# Shaping a nanobody against a streptococcal NTF2 family protein

The target was a nuclear transport factor 2 (NTF2) family protein from Streptococcus, possibly one domain of a longer chain.

Target sequence: MDTRTLAESYFTAVNRGGWEDFVAENFDYGMCDSQEIRRGRDVYLQGAGQFYALSQHLEVKKLLVDGREVVALNRYRLQSPQGNQLELDVAEFLKFDESDKLIASNIYFDTHRFQEFMQGK

Starting nanobody sequence: QLQLVESGGGLVQAGGSMRLSCAASRNIDTLPIGWHRQAPGKQRELVAKIVFETPDYADSVKGRFTISRDNTKNTVYLQMNSLKVEDTAVYYCAADLEGYGASYWGQGTQVTVSS

Backbone model:
Amino acid sequence: MDTRTLAESYFTAVNRGGWEDFVAENFDYGMCDSQEIRRGRDVYLQGAGQFYALSQHLEVKKLLVDGREVVALNRYRLQSPQGNQLELDVAEFLKFDESDKLIASNIYFDTHRFQEFMQGK
Amino acid sequence: QLQLVESGGGLVQAGGSMRLSCAASRNIDTLPIGWHRQAPGKQRELVAKIVFETPDYADSVKGRFTISRDNTKNTVYLQMNSLKVEDTAVYYCAADLEGYGASYWGQGTQVTVSS
């Protein structure tokens, strides 16, 4: 599957379910300016799964593809457990392997806006 | 966003059985899911939790309550046997967002155990 179509399929599965099946066993997960890279499929599933649980809808605004690497600018419509709402733009740097599995994700977003949203401010 | 809806509560005599259901609006395989209860005048307490395939129980319900998960239906169950008057409470389903220090909660279902 070409990388653009693969990335589009992944984000569709984030909205509709089934995104977990795209995730490889070896996986590198990073966030913002954190110097810690977390490793492993279950680590990604837990972290991304928590974020996706907040999401009402993900809109892919832009995709840039270079080989098996993708940069997506995504807009998430989020609702917290307290009922607060936020539209959050997230830059997502993804890498797929030759077996069409997601093997890396590094995401960037406005952490101050997200923290206020989670706290109800 | 994730939504949780409890069902199955009601009135039951002591010694009886009841099964609660927690239906989720999306796949919840990746989240710790728990049942909590709040009796009148008491703080909400964890009753049972399932993390992946591993259940854990409060001492007061061990051997009487069983938590289980049907991931094909996005549903978690609490089977309650040998019910006691002390089990009377509103029972809530929760999905834990440990990384954010928050949880999604259902609206609760009343369980009343009469003697």
């Amino acid at each position: 599957m070409d990388t653009r179509t693969l990335a589009e399929s992944y984000f569709t599965a984030v909205n509709r379910g089934g995104w977990e099946d795209f995730v490889a066993e070896n996986f590198d997960y990073g966030m913002c300016d954190s110097q810690e890279i977390r490793r492993g499929r279950d680590v990604y599933l837990q972290g991304a799964g928590q974020f996706y649980a907040l999401s009402q809808h993900l809109e892919v605004k832009k995709l840039l593809v270079d080989g098996r690497e993708v940069v997506a600018l995504n807009r998430y419509r989020l609702q917290s457990p307290q009922g607060n709402q936020l539209e959050l733009d997230v830059a997502e740097f993804l890498k797929f392997d030759e077996s069409d599995k997601l093997i890396a994700s590094n995401i960037y977003f406005d952490t101050h806006r997200f923290q206020e949203f989670m706290q109800g401010k | 966003q994730l939504q949780l809806v409890e069902s199955g509560g009601g009135l039951v005599q002591a010694g009886g059985s009841m099964r609660l259901s927690c239906a989720a609006s999306r796949n919840i395989d990746t989240l710790p899911i728990g049942w909590h209860r709040q009796a009148p005048g008491k703080q909400r307490e964890l009753v049972a939790k399932i993390v992946f395939e591993t259940p854990d129980y409060a001492d007061s319900v061990k051997g009487r309550f069983t938590i289980s998960r049907d991931n094909t239906k996005n549903t978690v169950y609490l089977q309650m046997n040998s019910l006691k008057v002390e089990d009377t409470a509103v029972y809530y389903c929760a999905a834990d967002l440990e990384g954010y220090g928050a949880s999604y909660w259902g609206q609760g279902t009343q369980v009343t155990v009469s003697s």

The site centered on the target's helical stretch from Leu45 to Leu54, together with the segment around Pro81 and the helical residues Phe114 and Met118. The nanobody met it with its N-terminus and its three binding loops, CDR1, CDR2 and CDR3. Numbering here is sequential along each chain and follows no antibody scheme.

All structures were predictions, and every effect on binding was computed from them rather than measured. Each mutant was made from, and compared with, the parent sequence, meaning the best design up to that point.

## 1. Glycine 99 to asparagine

Gly99, in the binder's CDR3, made a backbone hydrogen bond to target Gln50. With asparagine there, the nanobody was predicted to bind better, and this mutant became the parent sequence.

Asn99 kept the bond and also rested against Gln50, so the gain probably came from contact that glycine, lacking a side chain, could not make. Elsewhere, binder Asp29 now lay near target Glu20, another negative charge.

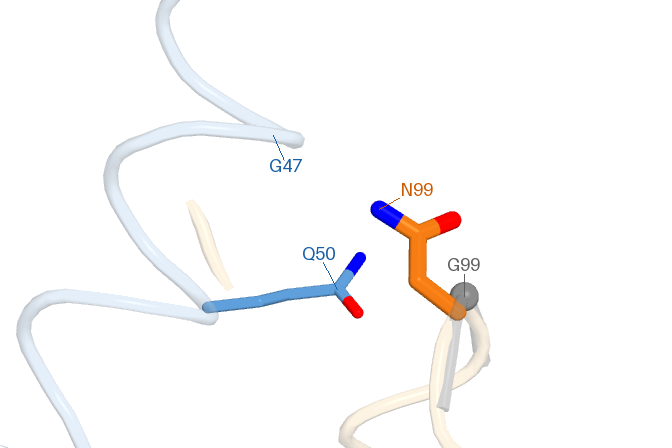
Glycine 99 to asparagine beside target Gly47 and Gln50, with the old residue gray, the new one orange and target residues blue. The close-ups each come from a single predicted structure, whose polar contacts are dashed; the text counts only contacts that most of the models share.

## 2. Leucine 31 to isoleucine and tyrosine 104 to arginine

Leu31 in CDR1 touched target Gln50. The binder's framework residue Tyr104 lay against target Ala53, Leu54, Ser80 and Pro81 and hydrogen-bonded to the backbone of Gln79. The double mutant was predicted to bind far worse.

It could not be placed reliably on the target. A charged arginine may have suited that largely nonpolar patch poorly, although the different branching of isoleucine could also have mattered.

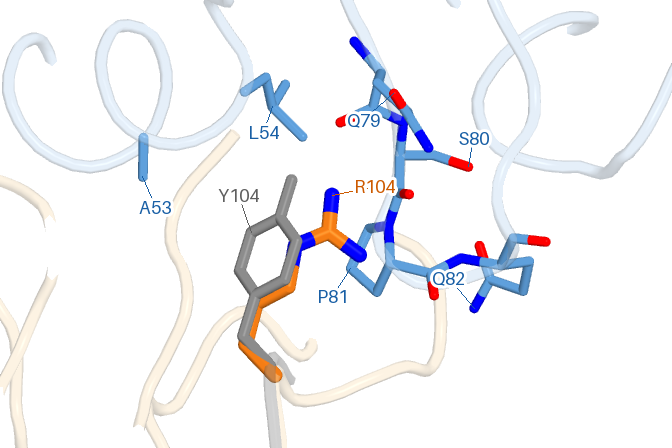
Tyrosine 104 to arginine, overlaid on the parent's pose, among target Ala53, Leu54 and Gln79 to Gln82.

## 3. Glutamate 98 to proline

Glu98 in CDR3 used its backbone to hydrogen-bond to target Gln50. Predicted binding was far worse with proline, and the parent sequence was kept.

No dependable complex emerged, so contacts could not explain the loss. Proline has no backbone NH and restricts how a loop can bend, which may have been costly in this particular sequence.

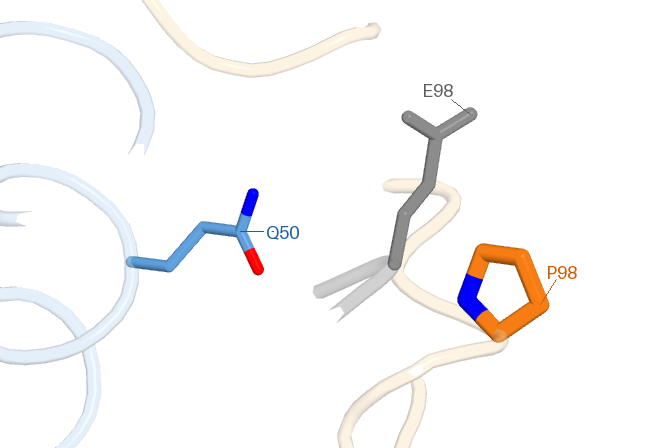
Glutamate 98 to proline, overlaid on the parent's pose, beside target Gln50.

## 4. Valine 51 to isoleucine and asparagine 99 to phenylalanine

Val51 in CDR2 only grazed target Gln46, while binder Asn99 leaned on target Gln50 and made a backbone hydrogen bond to it. This mutant was predicted to bind worse.

Ile51 stayed just as peripheral. Phe99 kept the backbone bond but lay against target Met31 instead of Gln50. The large ring may have fitted beside Gln50 less well than a small polar group, though neither mutation was tested alone.

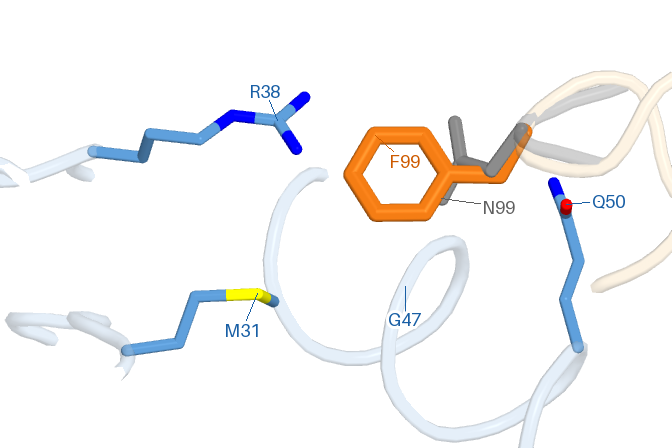
Asparagine 99 to phenylalanine, with target Met31, Arg38, Gly47 and Gln50.

## 5. Asparagine 99 to aspartate and tyrosine 100 to phenylalanine

In CDR3, Asn99 contacted target Gln50, and Tyr100 nestled among target Gln50, Phe51, Leu54, Phe114 and Met118. The mutant was predicted to bind about as well as the parent sequence, which stayed in place.

Asp99 preserved the earlier contacts and added a hydrogen bond to Gln50, while Phe100 touched the same residues as tyrosine. Both replacements closely matched the original shapes, probably explaining the even result.

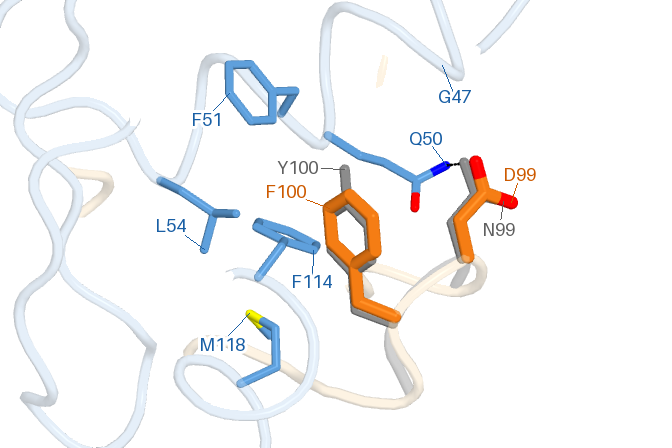
Asparagine 99 to aspartate and tyrosine 100 to phenylalanine, with target Gln50, Phe51, Leu54, Phe114 and Met118.

## 6. Arginine 26 to asparagine and leucine 31 to valine

Arg26 in CDR1 hydrogen-bonded to the target backbone at Val14, Tyr52 and Ser55 and lay against Tyr52. Binder Leu31 touched target Gln50. Together the mutations made predicted binding far worse.

The binding arrangement became uncertain. Asparagine probably lacked the reach to replace arginine, which can donate hydrogen bonds to several carbonyls at once, but the shorter valine may have shared the blame.

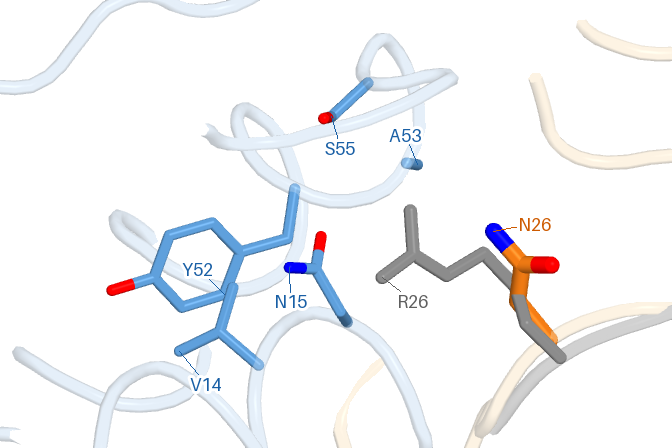
Arginine 26 to asparagine, overlaid on the parent's pose, near target Val14, Asn15, Tyr52, Ala53 and Ser55.

## 7. Glutamate 98 to proline and tyrosine 100 to phenylalanine

Binder Glu98 made its backbone bond to target Gln50, and binder Tyr100 occupied the patch around target Phe51 and Phe114. This pair was predicted to bind far worse.

There was no trustworthy complex to inspect. Since proline alone had done similar harm to this parent and Phe100 had been tolerated in mutant 5, proline was the likelier cause.

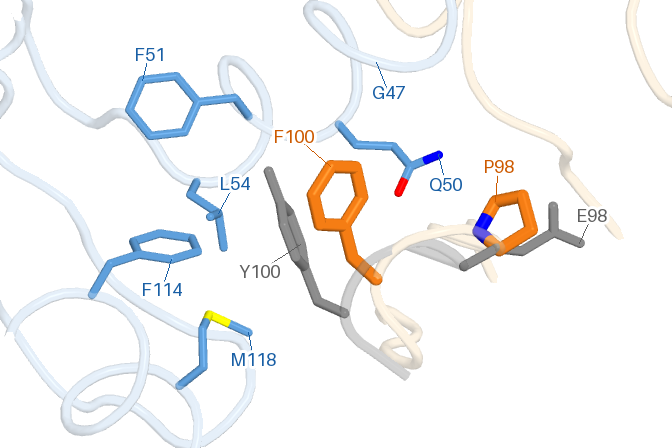
Glutamate 98 to proline and tyrosine 100 to phenylalanine, overlaid on the parent's pose, with target Gln50, Phe51, Leu54, Phe114 and Met118.

## 8. Glutamate 98 to leucine and asparagine 99 to glycine

Both CDR3 residues made backbone hydrogen bonds to target Gln50, and Asn99 also rested against it. The prediction was for far worse binding.

The nanobody found no well-defined position. Restoring glycine presumably gave up the gain of mutant 1, but the starting design also had Gly99, so Leu98 may have added a penalty of its own.

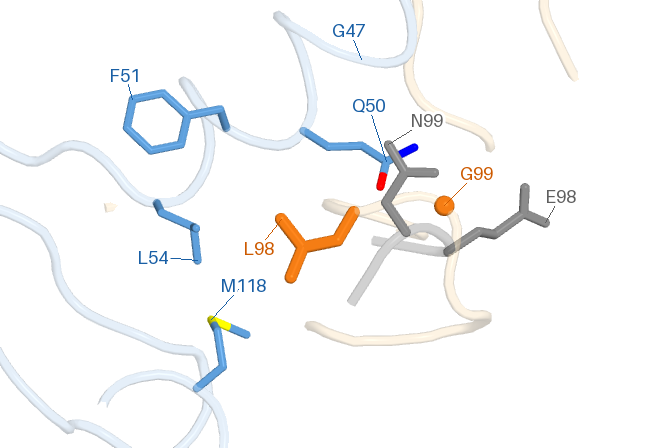
Glutamate 98 to leucine and asparagine 99 to glycine, overlaid on the parent's pose, with target Gly47, Gln50, Phe51, Leu54 and Met118.

## 9. Aspartate 29 to serine and tyrosine 104 to phenylalanine

Asp29 in CDR1 sat near the like charge of target Glu20. Binder Tyr104 covered target Ala53, Leu54, Ser80 and Pro81 and bonded to the Gln79 backbone. The mutant was predicted to bind better, and both mutations joined Asn99 in the parent sequence.

Ser29 made no consistent target contact. Phe104 lost the hydrogen bond but covered the same patch, suggesting that the hydroxyl was dispensable. Relief of charge repulsion was a plausible source of the gain, although the two effects were not separated.

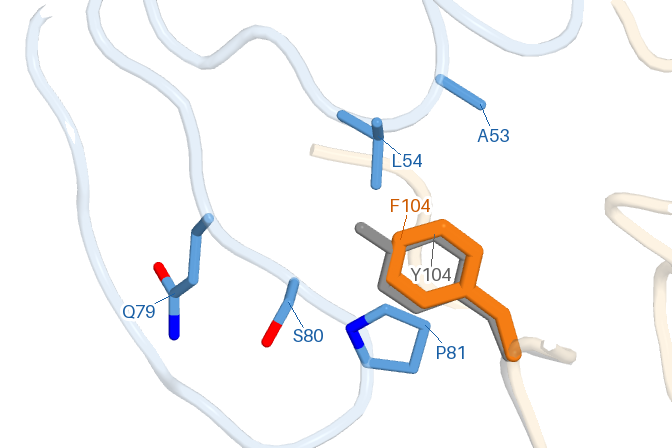
Tyrosine 104 to phenylalanine, with target Ala53, Leu54, Gln79, Ser80 and Pro81.

## 10. Leucine 97 to histidine

Leu97 in CDR3 lay against target Gln50 and Leu54. With histidine in its place, the nanobody was predicted to bind far worse.

Its contacts could not be modelled with confidence. A flat, polar ring was probably a poor substitute for an aliphatic side chain next to the target's leucine.

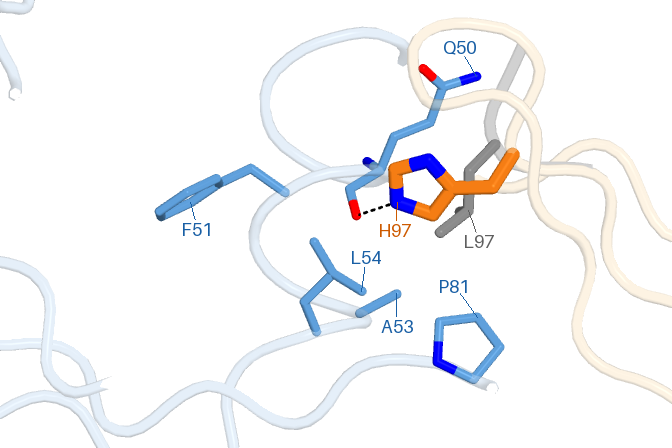
Leucine 97 to histidine, with target Gln50, Phe51, Ala53, Leu54 and Pro81.

## 11. Asparagine 27 to lysine

Asn27 in CDR1 made only glancing contact with target Glu20. The lysine mutant was predicted to bind worse.

Lys27 brushed target Gly18 and Glu20 without forming a salt bridge. Binder Thr30 gained contact with Glu20, while binder Gln1 lost its packing against target Leu54 and Gln56. A small shift at the expense of the N-terminus may have outweighed any attraction between the opposite charges.

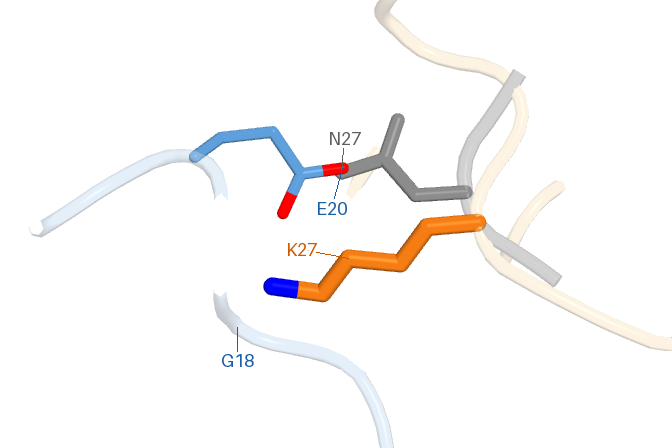
Asparagine 27 to lysine, beside target Gly18 and Glu20.

## 12. Asparagine 27 to histidine

The same binder asparagine, at the fringe of target Glu20, was next replaced by histidine. Predicted binding was again worse than for the parent sequence.

His27 lay against target Trp19 and hydrogen-bonded to it. Binder Arg26 gained a bond to the backbone of target Asn15, and binder Thr30 reached target Glu20. These additions did not explain the decline, a reminder that more contacts need not mean a better design.

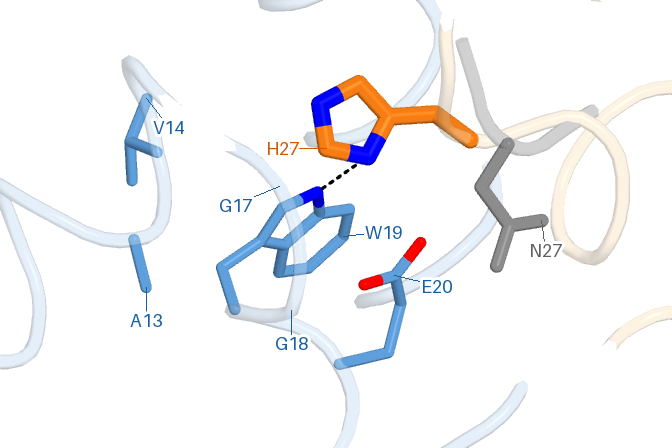
Asparagine 27 to histidine, with target Ala13, Val14, Gly17, Gly18, Trp19 and Glu20.

## 13. Tyrosine 100 to aspartate and serine 103 to glycine

In CDR3, Tyr100 contacted target Gln50, Phe51, Leu54, Phe114 and Met118, whereas Ser103 scarcely reached target Pro81. This mutant was predicted to bind far worse.

No convincing placement was found. Trading an aromatic ring for a short, charged group on a hydrophobic patch was the likeliest cause, though glycine might also have loosened the loop.

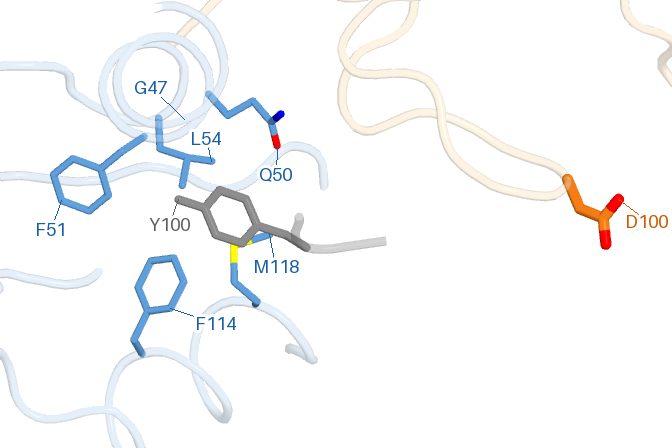
Tyrosine 100 to aspartate, overlaid on the parent's pose, among target Gln50, Phe51, Leu54, Phe114 and Met118.

## 14. Leucine 97 to lysine

Binder Leu97, resting on target Gln50 and Leu54, was exchanged for lysine. Binding was predicted to be far worse.

As with histidine, the complex was left poorly defined. Two quite different polar replacements had now fared alike, suggesting that this position needed a nonpolar side chain.

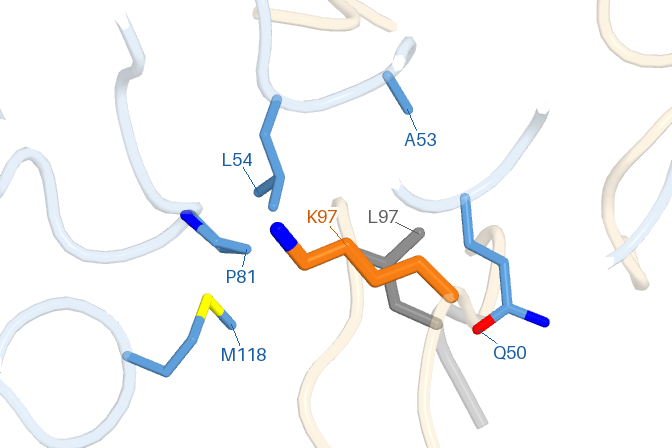
Leucine 97 to lysine, overlaid on the parent's pose, with target Gln50, Ala53, Leu54, Pro81 and Met118.

## 15. Phenylalanine 52 to asparagine and glutamate 98 to proline

Phe52 in CDR2 lay against target Asp42 and Gln46, and binder Glu98 made its backbone bond to target Gln50. The mutant was predicted to bind better and became the parent sequence.

Asn52 hydrogen-bonded to Gln46, plausibly a better match for that polar surface than a phenyl ring. Pro98 gave up the backbone bond and packed against Gln50 instead. In mutants 3 and 7, the same proline had accompanied large predicted losses, but here the binder also carried Ser29, Asn52 and Phe104. Its effect therefore seemed to depend on the surrounding sequence, and whether it helped or was merely tolerated remained unknown.

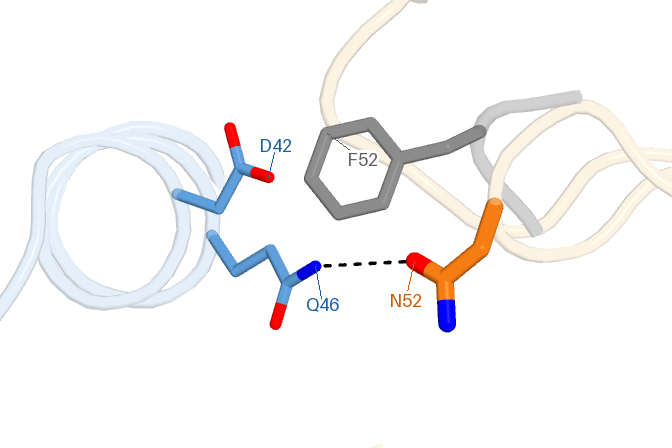
Phenylalanine 52 to asparagine, beside target Asp42 and Gln46.

## 16. Proline 98 to glycine and serine 103 to phenylalanine

Binder Pro98 rested on target Gln50, and binder Ser103 skimmed target Pro81. Replacing both gave a mutant predicted to bind far worse.

Its position on the target was unresolved. Glycine may have made CDR3 too flexible, phenylalanine may have crowded its surroundings, or both.

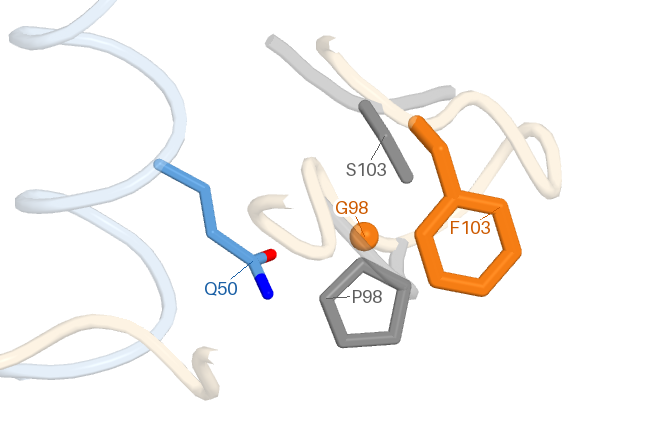
Proline 98 to glycine and serine 103 to phenylalanine, overlaid on the parent's pose, with target Gln50.

## 17. Tyrosine 100 to phenylalanine

Binder Tyr100 still sat among target Gln50, Phe51, Leu54, Phe114 and Met118. Predicted binding was essentially unchanged with phenylalanine, and tyrosine was retained.

Phe100 kept all of those neighbors. Because only the hydroxyl had been removed, the ring appeared to do the work at this position.

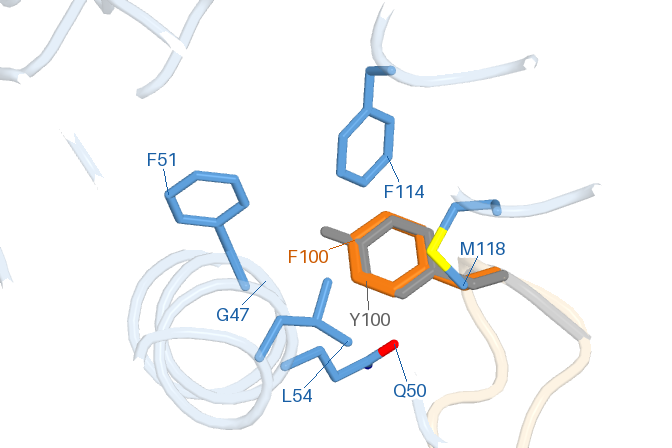
Tyrosine 100 to phenylalanine, among target Gly47, Gln50, Phe51, Leu54, Phe114 and Met118.

## The resulting design and what the target favored

The best design was mutant 15, predicted to bind far better than the start and modelled with a confident interface. It carried aspartate 29 to serine, phenylalanine 52 to asparagine, glutamate 98 to proline, glycine 99 to asparagine and tyrosine 104 to phenylalanine.

Final nanobody sequence: QLQLVESGGGLVQAGGSMRLSCAASRNISTLPIGWHRQAPGKQRELVAKIVNETPDYADSVKGRFTISRDNTKNTVYLQMNSLKVEDTAVYYCAADLPNYGASFWGQGTQVTVSS

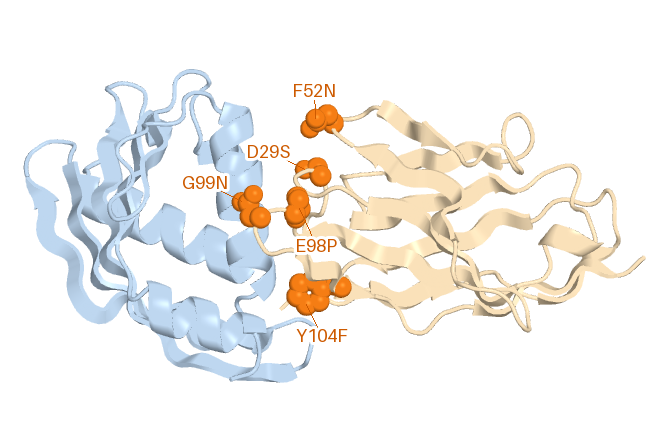
The whole final complex, with the target pale blue, the binder pale orange and the side chains that differ from the start as orange spheres.

The predictions favored a nonpolar core on the binder: leucine at 97 against target Leu54, tyrosine or phenylalanine at 100 against target Phe51, Leu54, Phe114 and Met118, and an aromatic ring at 104 over target Ala53 and Pro81. Neither ring appeared to need a hydroxyl.

Around that core, they favored a small polar residue at binder position 99 beside target Gln50, and binder Asn52 facing target Gln46 in combination with binder Pro98. The best design also kept its own Leu31 against target Gln50, while its Arg26 and N-terminal Gln1 and Leu2 hydrogen-bonded to the target backbone. Near target Glu20, the preferred binder had neutral residues, Asn27 and Ser29.

The predictions argued against histidine or lysine at binder positions 27 and 97, and against Pro98 without the accompanying mutations. With less certainty, because these came in double mutants, they also disfavored a charge at 100 or 104, a bulky ring at 99, shorter side chains at 26 and 31, leucine or glycine at 98, and glycine or phenylalanine at 103.